# Reading substitutions in a minibinder against DinB

The target is the damage-inducible protein DinB from Bacillales.

Target sequence: MYSSIAEFIEDWNQEAVSTQNVLDALTNDSLQQEVSSDDRTLGRIAWHIVTSTPGMLSEFGINVPQVENADYVPQSAKEIAGIFRRVSTDTGHAVKEQWTDAALKEEVNVFGRTMTKGTTLTLLVKHIIHHRGQMTVLMRQAGVRVPGIYGPAREEWVQIGMEAPSI

Starting binder sequence: MSEELRREYEKIRLEILAEIHARYGISKEYDEERIDRGIQAAYDAGIPPSPELKEAVLAAYMAEIFIN

Modelled complex:
């Protein structure tokens, strides 16, 4: 749980950049990648990150613009990544403007549970991290380059003169 | 299930779908299966149609669509 808005903004900016980097690496062809025909495609998961972020914020009681045509996954990877760029900026601004440090201890009832507002912001960040992890696996299956997040990706070890770990 | 009881659940179903559309612009077709599953689960558990049921089904839907 975040204890201050400044703490959240610092974490959000870091995670939003990493998420943007992953989204920016998508290609139109990669969007169709799936584990099975019964499961979400890479494009659907990416779009879920984009659309669910303002949706969750609205359920938490933060006014933020929703994504238009949320029912339909764009066929353009560039469009998905570009919309997230706006969404991530809107999120930081809206939380900073509408909530205070004192408000973070207030309780809300969301998704059938009682949480503090600070806990709702933790859920927002964890949710993006979770789905970003799903994306990186599908991106490897699709043959798309996966950028480093918390450390070098396989392709990035060469840039520092090293061989990637075998596992 | 009585016809009256069926009509009460249908009223709640329509209210939920209208609220989802009004809040988020999401189409009714996109969400009907999810709402139907929630109402069926309430019926199976013996939960009567009520404003409290409406809120519970709506909350479960929002969790499914935004968190999952």
């Amino acid at each position: 749980m975040y204890s201050s808005i400044a703490e959240f903004i610092e974490d959000w900016n870091q995670e939003a950049v990493s998420t943007q980097n992953v989204l920016d690496a998508l290609t139109n062809d990669s969007l169709q990648q799936e584990v099975s025909s019964d499961d979400r495609t890479l494009g659907r998961i990416a779009w879920h990150i984009v659309t669910s972020t303002p949706g969750m914020l609205s359920e938490f009681g933060i006014n933020v613009p929703q994504v238009e045509n949320a029912d339909y996954v764009p066929q353009s990877a560039k469009e998905i990544a570009g919309i997230f760029r706006r969404v991530s900026t809107d999120t930081g601004h809206a939380v900073k403007e509408q909530w205070t440090d004192a408000a973070l201890k207030e309780e809300v009832n969301v998704f059938g549970r009682t949480m503090t507002k600070g806990t709702t912001l933790t859920l927002l960040v964890k949710h993006i991290i979770h789905h970003r992890g799903q994306m990186t696996v599908l991106m490897r299956q699709a043959g798309v380059r996966v950028p480093g997040i918390y450390g070098p990706a396989r392709e990035e070890w060469v840039q520092i003169g090293m061989e990637a770990p075998s596992i | 299930m009585s016809e009256e009881l069926r009509r009460e659940y249908e009223k709640i179903r329509l209210e939920i779908l209208a609220e989802i559309h009004a809040r988020y612009g999401i189409s009714k077709e996109y969400d009907e299966e999810r709402i139907d599953r929630g109402i069926q689960a309430a019926y199976d558990a013996g939960i009567p149609p009520s404003p409290e049921l409406k809120e519970a089904v709506l909350a479960a839907y929002m969790a499914e669509i935004f968190i999952n």

All structures and binding changes here are computed predictions, not laboratory measurements.

## Ile65→Leu

Does the binder bind the target better with Ile65→Leu?

Prediction: Yes, better. Either side chain at this position in the binder's third helix only grazes target His48, so the contacts do not explain the gain. The mutant becomes the running best.

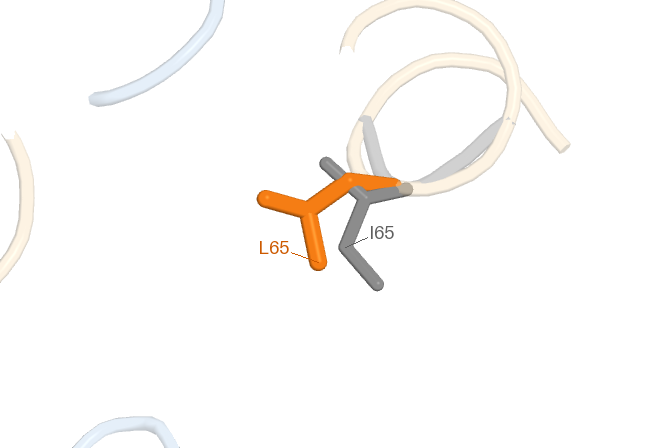
Ile65→Leu, with the old side chain gray and the new one orange; target residues, blue in other close-ups, are too distant to appear. These views use one predicted model apiece and draw its polar contacts as dashes; the text goes by what most predictions agree on, which may be fewer bonds.

## Tyr30→Gln

Say we engineer Tyr30→Gln into the binder. Gain, loss, or no real change in binding?

Prediction: No real change. Tyr30, in the second helix, rests against target Asp71, while glutamine finds no lasting partner. Binder Ser27 also loses its backbone hydrogen bond to Asp71, but binder Lys28 settles against that residue, perhaps compensating. Tyr30 stays.

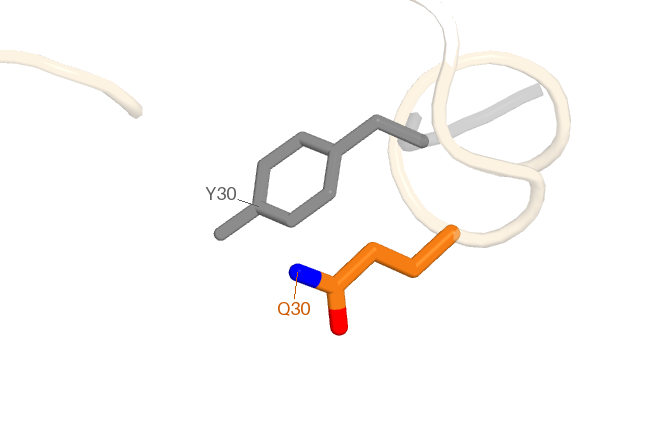
Tyr30→Gln, with the old binder overlaid on the new pose and no target residue within range.

## Ile67→His

Does Ile67→His bring about stronger binding than that of the running best?

Prediction: No, binding weakens greatly. Ile67, ending the third helix, lies against target Phe111 and hydrogen-bonds through its backbone to target His127. The mutant cannot be placed reliably on DinB, which suggests that a polar ring suits this greasy spot poorly. It is set aside.

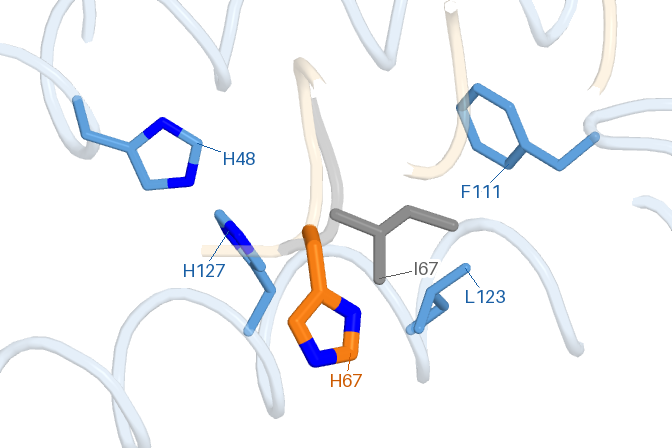
Ile67→His, overlaid on the earlier pose, with target His48, Phe111, Leu123 and His127.

## Leu14→Asp/Asp31→His/Leu58→Lys

Does the binder bind better with Leu14→Asp/Asp31→His/Leu58→Lys?

Prediction: Yes, better. In the second helix, Asp31 has no stable partner, whereas His31 hydrogen-bonds to target Asp71. Binder Arg23 and Tyr24 also gain hydrogen bonds to target Ser58. Binder positions 14 and 58 make no lasting target contact before or after. Replacing a negative charge near Asp71 with a hydrogen-bond donor plausibly helps, though this mutant does not isolate that effect. All three substitutions carry forward.

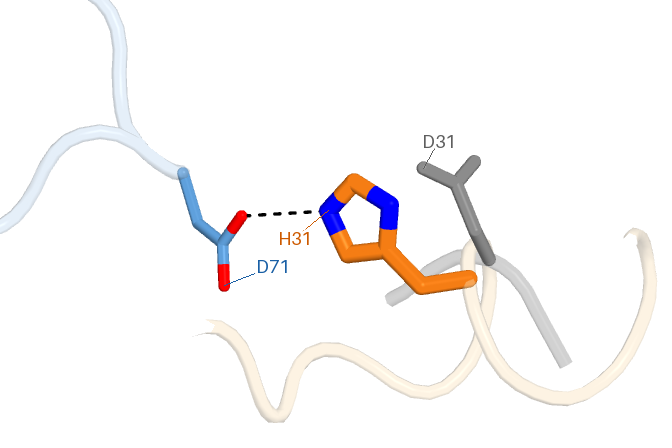
Asp31→His with target Asp71.

## Ala59→Gln/Ala63→Gly/Phe66→Tyr

Say we introduce Ala59→Gln/Ala63→Gly/Phe66→Tyr. Gain, loss, or no real change?

Prediction: A large loss. All three original residues meet target Phe111 from the third helix, and Phe66 also lies against target Ser52, Gly55, Met56 and Glu59. No dependable complex emerges for the mutant, which is dropped. A buried tyrosine hydroxyl, a crowding glutamine or a helix-loosening glycine could each be responsible.

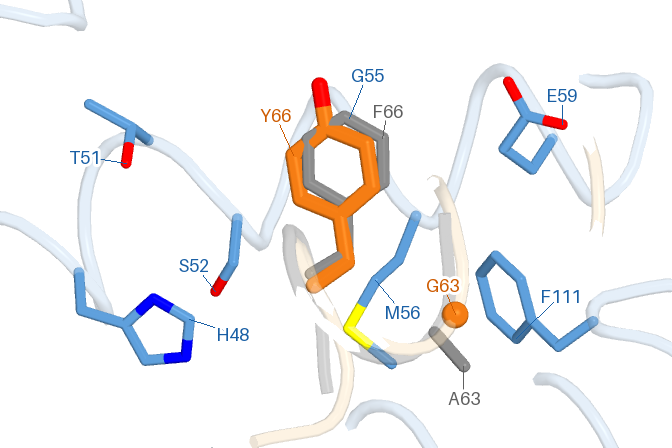
Phe66→Tyr and Ala63→Gly with target residues including Ser52, Gly55, Met56, Glu59 and Phe111.

## His31→Asp/Ala59→Gly/Ile67→Leu

Does His31→Asp/Ala59→Gly/Ile67→Leu give stronger binding than the running best?

Prediction: No, binding weakens. Asp31 forfeits the hydrogen bond to target Asp71, and Gly59, lacking alanine's methyl against target Phe111, only skims Phe111 and Gly112. Leu67 keeps isoleucine's contacts with target Met56 and Phe111, adding Leu123 and a backbone hydrogen bond to His127. The losses seem to outweigh the additions, and the running best stands.

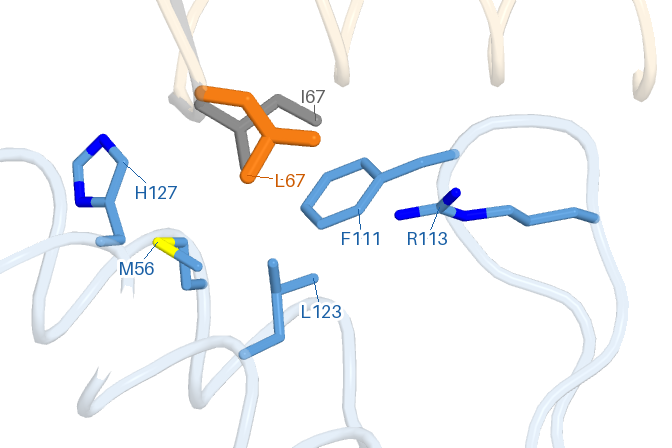
Ile67→Leu with target Met56, Phe111, Arg113, Leu123 and His127.

## Arg23→Lys/His31→Tyr/Phe66→Leu

Is binding better with Arg23→Lys/His31→Tyr/Phe66→Leu?

Prediction: No, far worse. Lys23, in the first helix, preserves the salt bridge to target Glu59 but loses arginine's hydrogen bond to the backbone of target Ser58. Tyr31 lets go of target Asp71, and the smaller Leu66 no longer reaches target Ser52 or Glu59. Binder Tyr24 also parts from Ser58. With losses so scattered, no single substitution can be blamed, and none is kept.

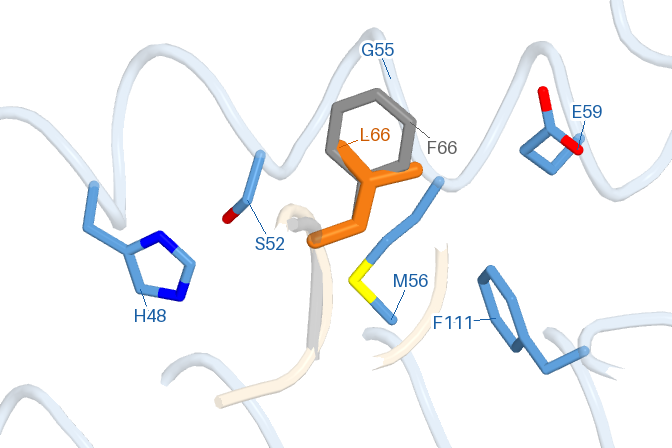
Phe66→Leu with target His48, Ser52, Gly55, Met56, Glu59 and Phe111.

## Arg23→His/Ile26→Val/Ile67→Gln

Suppose we make Arg23→His/Ile26→Val/Ile67→Gln. Gain, loss, or no real change?

Prediction: A large loss. In the running best, Arg23 pairs with target Glu59, loop residue Ile26 touches target Asp71, and Ile67 meets target Met56 and Phe111. The mutant has no trustworthy placement and is discarded. A shorter, mostly neutral histidine probably cannot sustain the salt bridge, while valine trims the loop contact and glutamine brings polarity to a nonpolar patch.

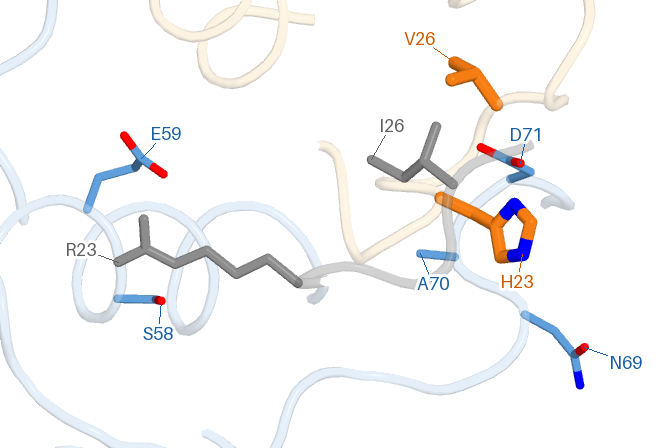
Arg23→His and Ile26→Val, overlaid on the earlier pose, with target Ser58, Glu59, Asn69, Ala70 and Asp71.

## Tyr24→Ser

Does Tyr24→Ser strengthen binding over the running best?

Prediction: No, binding weakens sharply. From the first helix, Tyr24 lays its ring against target Ser58, Glu59 and Gln66, and hydrogen-bonds to Ser58, Glu59 and the Gly55 backbone. With serine, the binder's position becomes uncertain. A hydroxyl apparently does little without the ring's reach and surface, so Tyr24 stays.

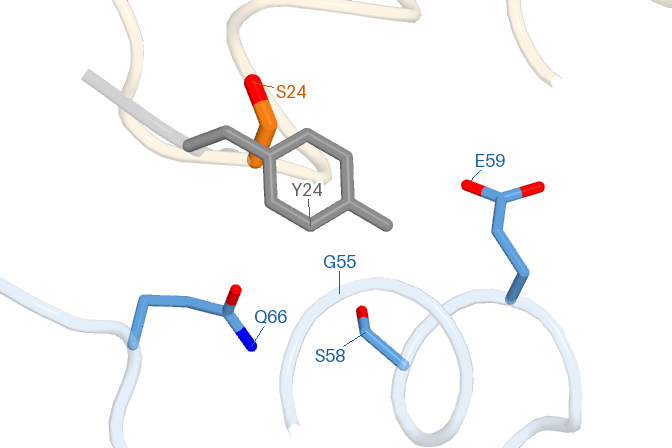
Tyr24→Ser with target Gly55, Ser58, Glu59 and Gln66.

## Ile26→Val/Ala63→Lys/Asn68→Glu

Does the binder hold DinB better with Ile26→Val/Ala63→Lys/Asn68→Glu?

Prediction: No, far worse. Beforehand, Ile26 touches target Asp71, Ala63 sits against target Phe111, and the backbone of terminal Asn68 hydrogen-bonds to target Arg40 and His48. The mutant yields no reliable arrangement and is dropped. A long, charged lysine may fit badly beside Phe111, but the other substitutions could matter too.

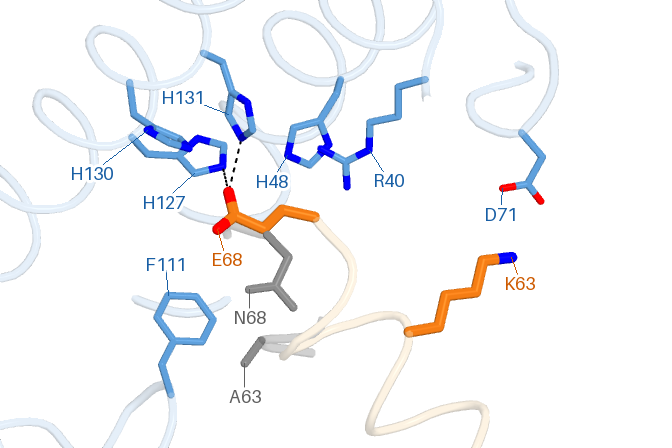
Asn68→Glu and Ala63→Lys with target residues including Arg40, His48 and Phe111.

## Ala59→Thr

Say we engineer in Ala59→Thr. Gain, loss, or no real change?

Prediction: A loss. Both side chains touch target Phe111, so the contacts alone give no reason. Threonine's branched, polar side chain may suit the helix or the adjacent ring less well. Ala59 stays.

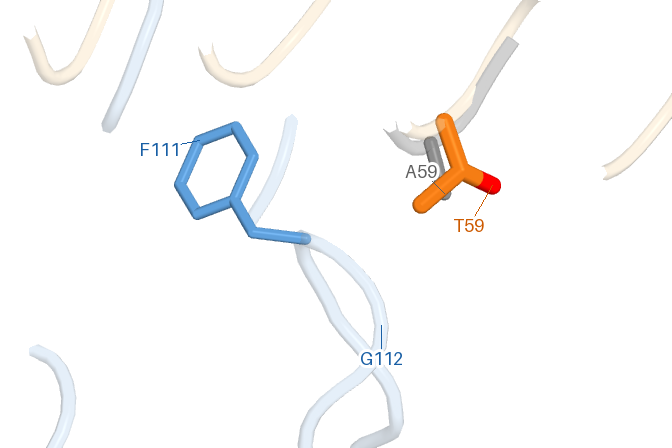
Ala59→Thr with target Phe111 and Gly112.

## Tyr24→Leu/Met62→Trp/Ala63→Val

Does Tyr24→Leu/Met62→Trp/Ala63→Val bring stronger binding than the running best?

Prediction: No, binding weakens greatly. Leucine cannot supply Tyr24's hydrogen bonds to target Gly55, Ser58 and Glu59. Met62 lies against target Glu59 and Phe111, and Ala63 against Phe111, so bulkier replacements may crowd that surface. With no credible complex to inspect, these causes remain guesses. The mutant is set aside.

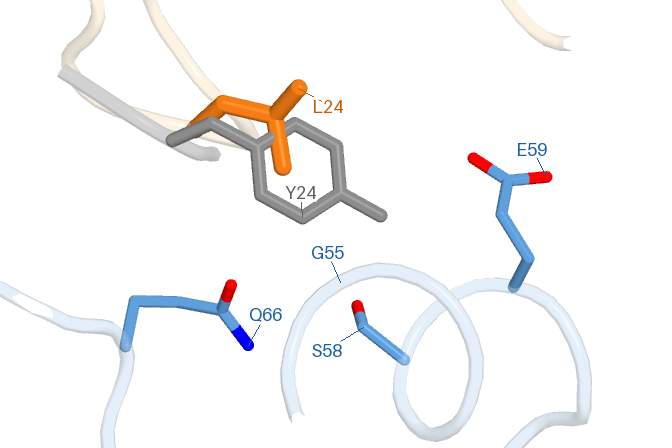
Tyr24→Leu with target Gly55, Ser58, Glu59 and Gln66.

## Ile67→Leu

Does the binder bind better with Ile67→Leu alone?

Prediction: Yes, better. Leucine retains the contacts with target Met56 and Phe111, reaches target Leu123, and adds a backbone hydrogen bond to target His127. Elsewhere, binder Tyr24 settles against target Gly55, and binder His31 against target Asp71. Branching farther from the backbone seems to fit this nonpolar patch better, so the earlier loss involving Leu67 probably stems from its companion substitutions. Leu67 joins the running best.

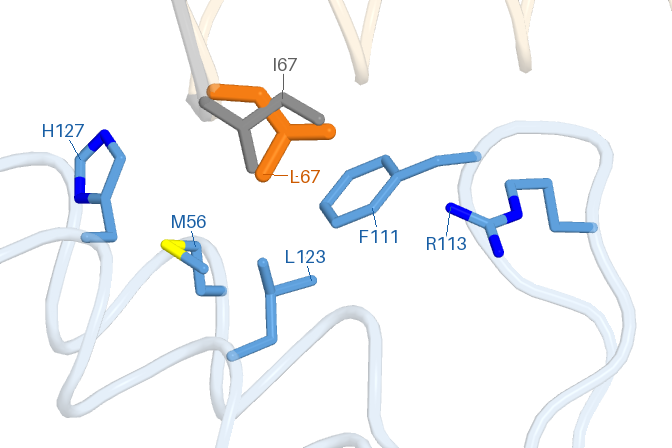
Ile67→Leu with target Met56, Phe111, Arg113, Leu123 and His127.

## Lys28→Tyr

Suppose we introduce Lys28→Tyr. Gain, loss, or no real change?

Prediction: A large loss. Loop residue Lys28 leans on target Asp71 and hydrogen-bonds to it through the backbone. Tyrosine keeps neither contact, and binder His31 loses its close fit against Asp71. A flexible, positive side chain likely suits this acidic neighbor better. Lys28 stays.

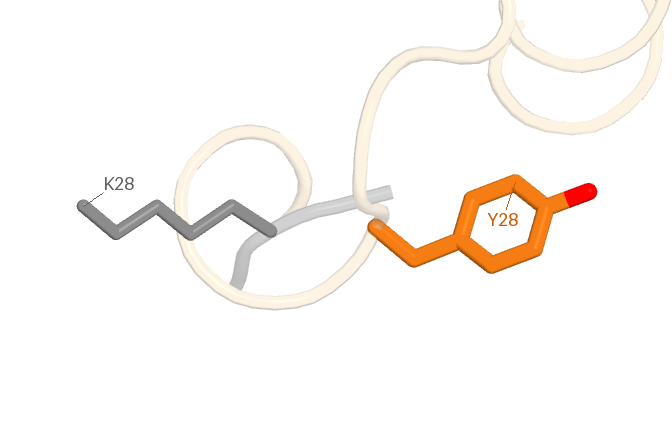
Lys28→Tyr, with the old binder overlaid on the new pose and no target residue within range.

## Asn68→Leu

Does Asn68→Leu make binding stronger than in the running best?

Prediction: No, it becomes much weaker. The binder's terminal backbone still hydrogen-bonds to target Arg40 but trades target His48 for His131. Farther away, binder Lys28 loses contact with target Asp71, and binder His31 loses its hydrogen bond there. A greasy terminus may shift how the whole binder sits. Asn68 stays.

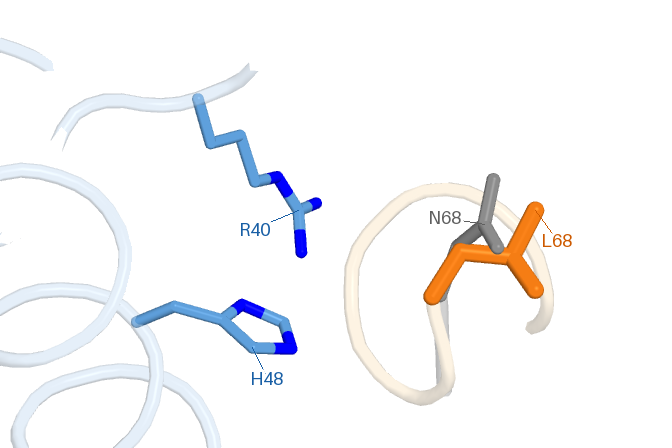
Asn68→Leu with target Arg40 and His48.

## Ala59→Leu

Is the target bound better with Ala59→Leu?

Prediction: No, far worse. In the running best, Ala59 now only brushes target Phe111 and Gly112, and leucine does the same, leaving the drop unexplained by contacts. Taken with the threonine mutant, it suggests little tolerance for extra bulk here. Alanine is retained.

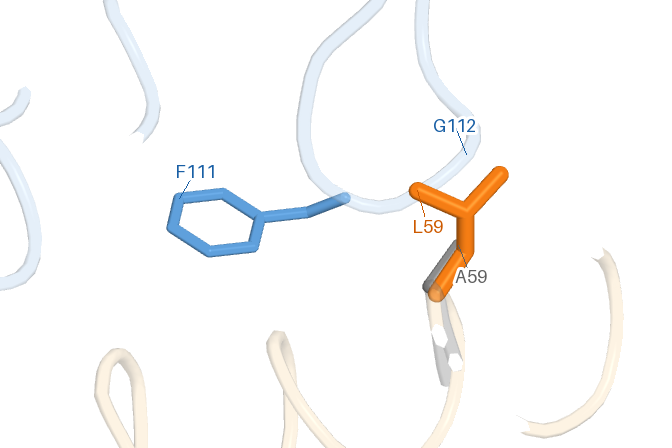
Ala59→Leu with target Phe111 and Gly112.

## His31→Asn/Ala59→Phe/Leu65→Asn

Say we build in His31→Asn/Ala59→Phe/Leu65→Asn. Gain, loss, or no real change?

Prediction: A large loss. His31 engages target Asp71, while Ala59 lightly touches target Phe111 and Gly112, and Leu65 grazes target His48. The mutant cannot be positioned with confidence and is dropped. Phenylalanine fits the pattern of unwelcome bulk at position 59, though either asparagine might also weaken its helix.

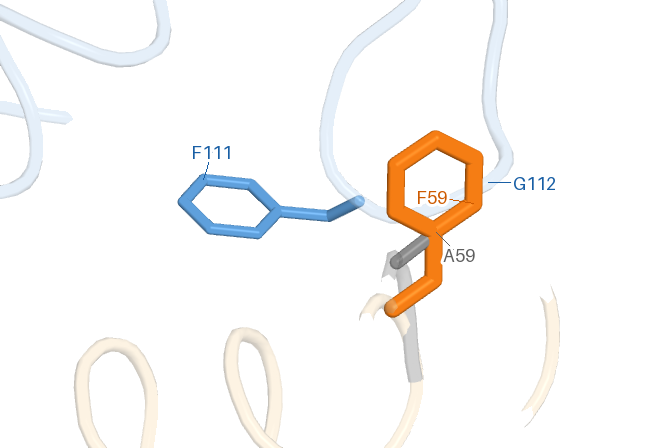
Ala59→Phe with target Phe111 and Gly112.

## Arg23→Lys/Tyr30→Phe/His31→Val

Does Arg23→Lys/Tyr30→Phe/His31→Val produce stronger binding than the running best?

Prediction: No, binding weakens. Lys23 keeps the salt bridge to target Glu59 but loses the hydrogen bond to target Ser58's side chain. Phe30 gains contact with target Asp71, yet binder Val31, Ile26 and Lys28 all disengage from it. That looser grip may explain the decline, though the substitutions are not tested separately. None is kept.

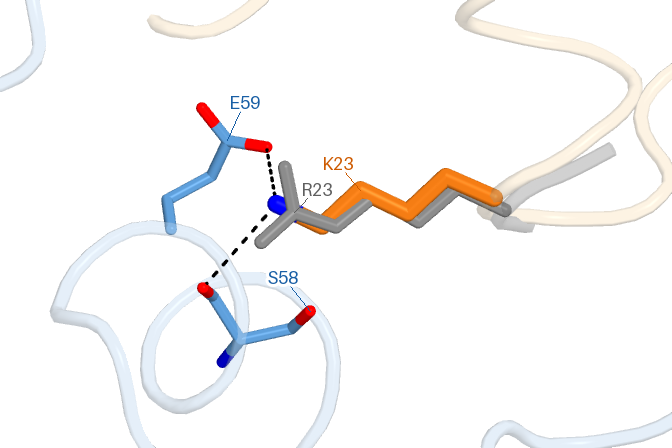
Arg23→Lys with target Ser58 and Glu59.

## What DinB wants from a binder

The overall best carries Leu14→Asp/Asp31→His/Leu58→Lys/Ile65→Leu/Ile67→Leu. It is predicted to bind far better than the start, with a confidently modelled interface.

Final binder sequence: MSEELRREYEKIRDEILAEIHARYGISKEYHEERIDRGIQAAYDAGIPPSPELKEAVKAAYMAELFLN

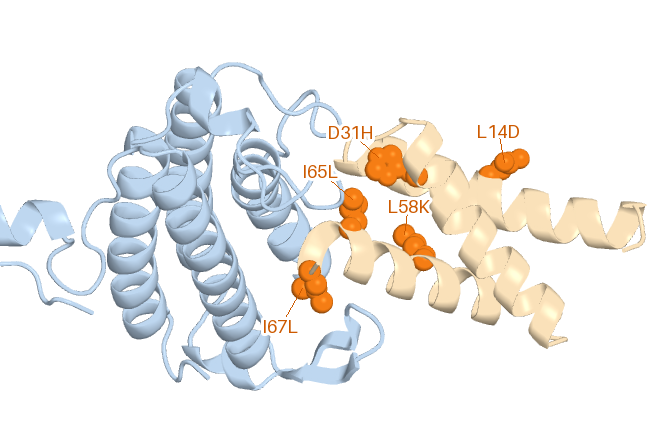
The final complex, with the target pale blue, the binder pale orange and side chains that differ from the start as orange spheres.

The predictions favor a nonpolar face on the binder's third helix around target Phe111: Met62, a small Ala63, aromatic Phe66, and Leu67 reaching toward target Met56 and Leu123. At its edges, they prefer alanine at 59 and leucine at 65.

They also favor polar anchors. The binder's long, positive Arg23 and aromatic, hydrogen-bonding Tyr24 hold target Ser58 and Glu59. Binder Ile26, Ser27, positive Lys28 and the hydrogen-bond donor His31 surround target Asp71, while the backbone of binder Asn68 meets target Arg40 and His48.

Single substitutions argue against serine at binder position 24, tyrosine at 28, larger residues at 59, histidine at 67 and leucine at 68. Replacing Arg23, His31, Met62, Ala63 or Phe66 is also disfavored in the predictions, though only in combination with other changes.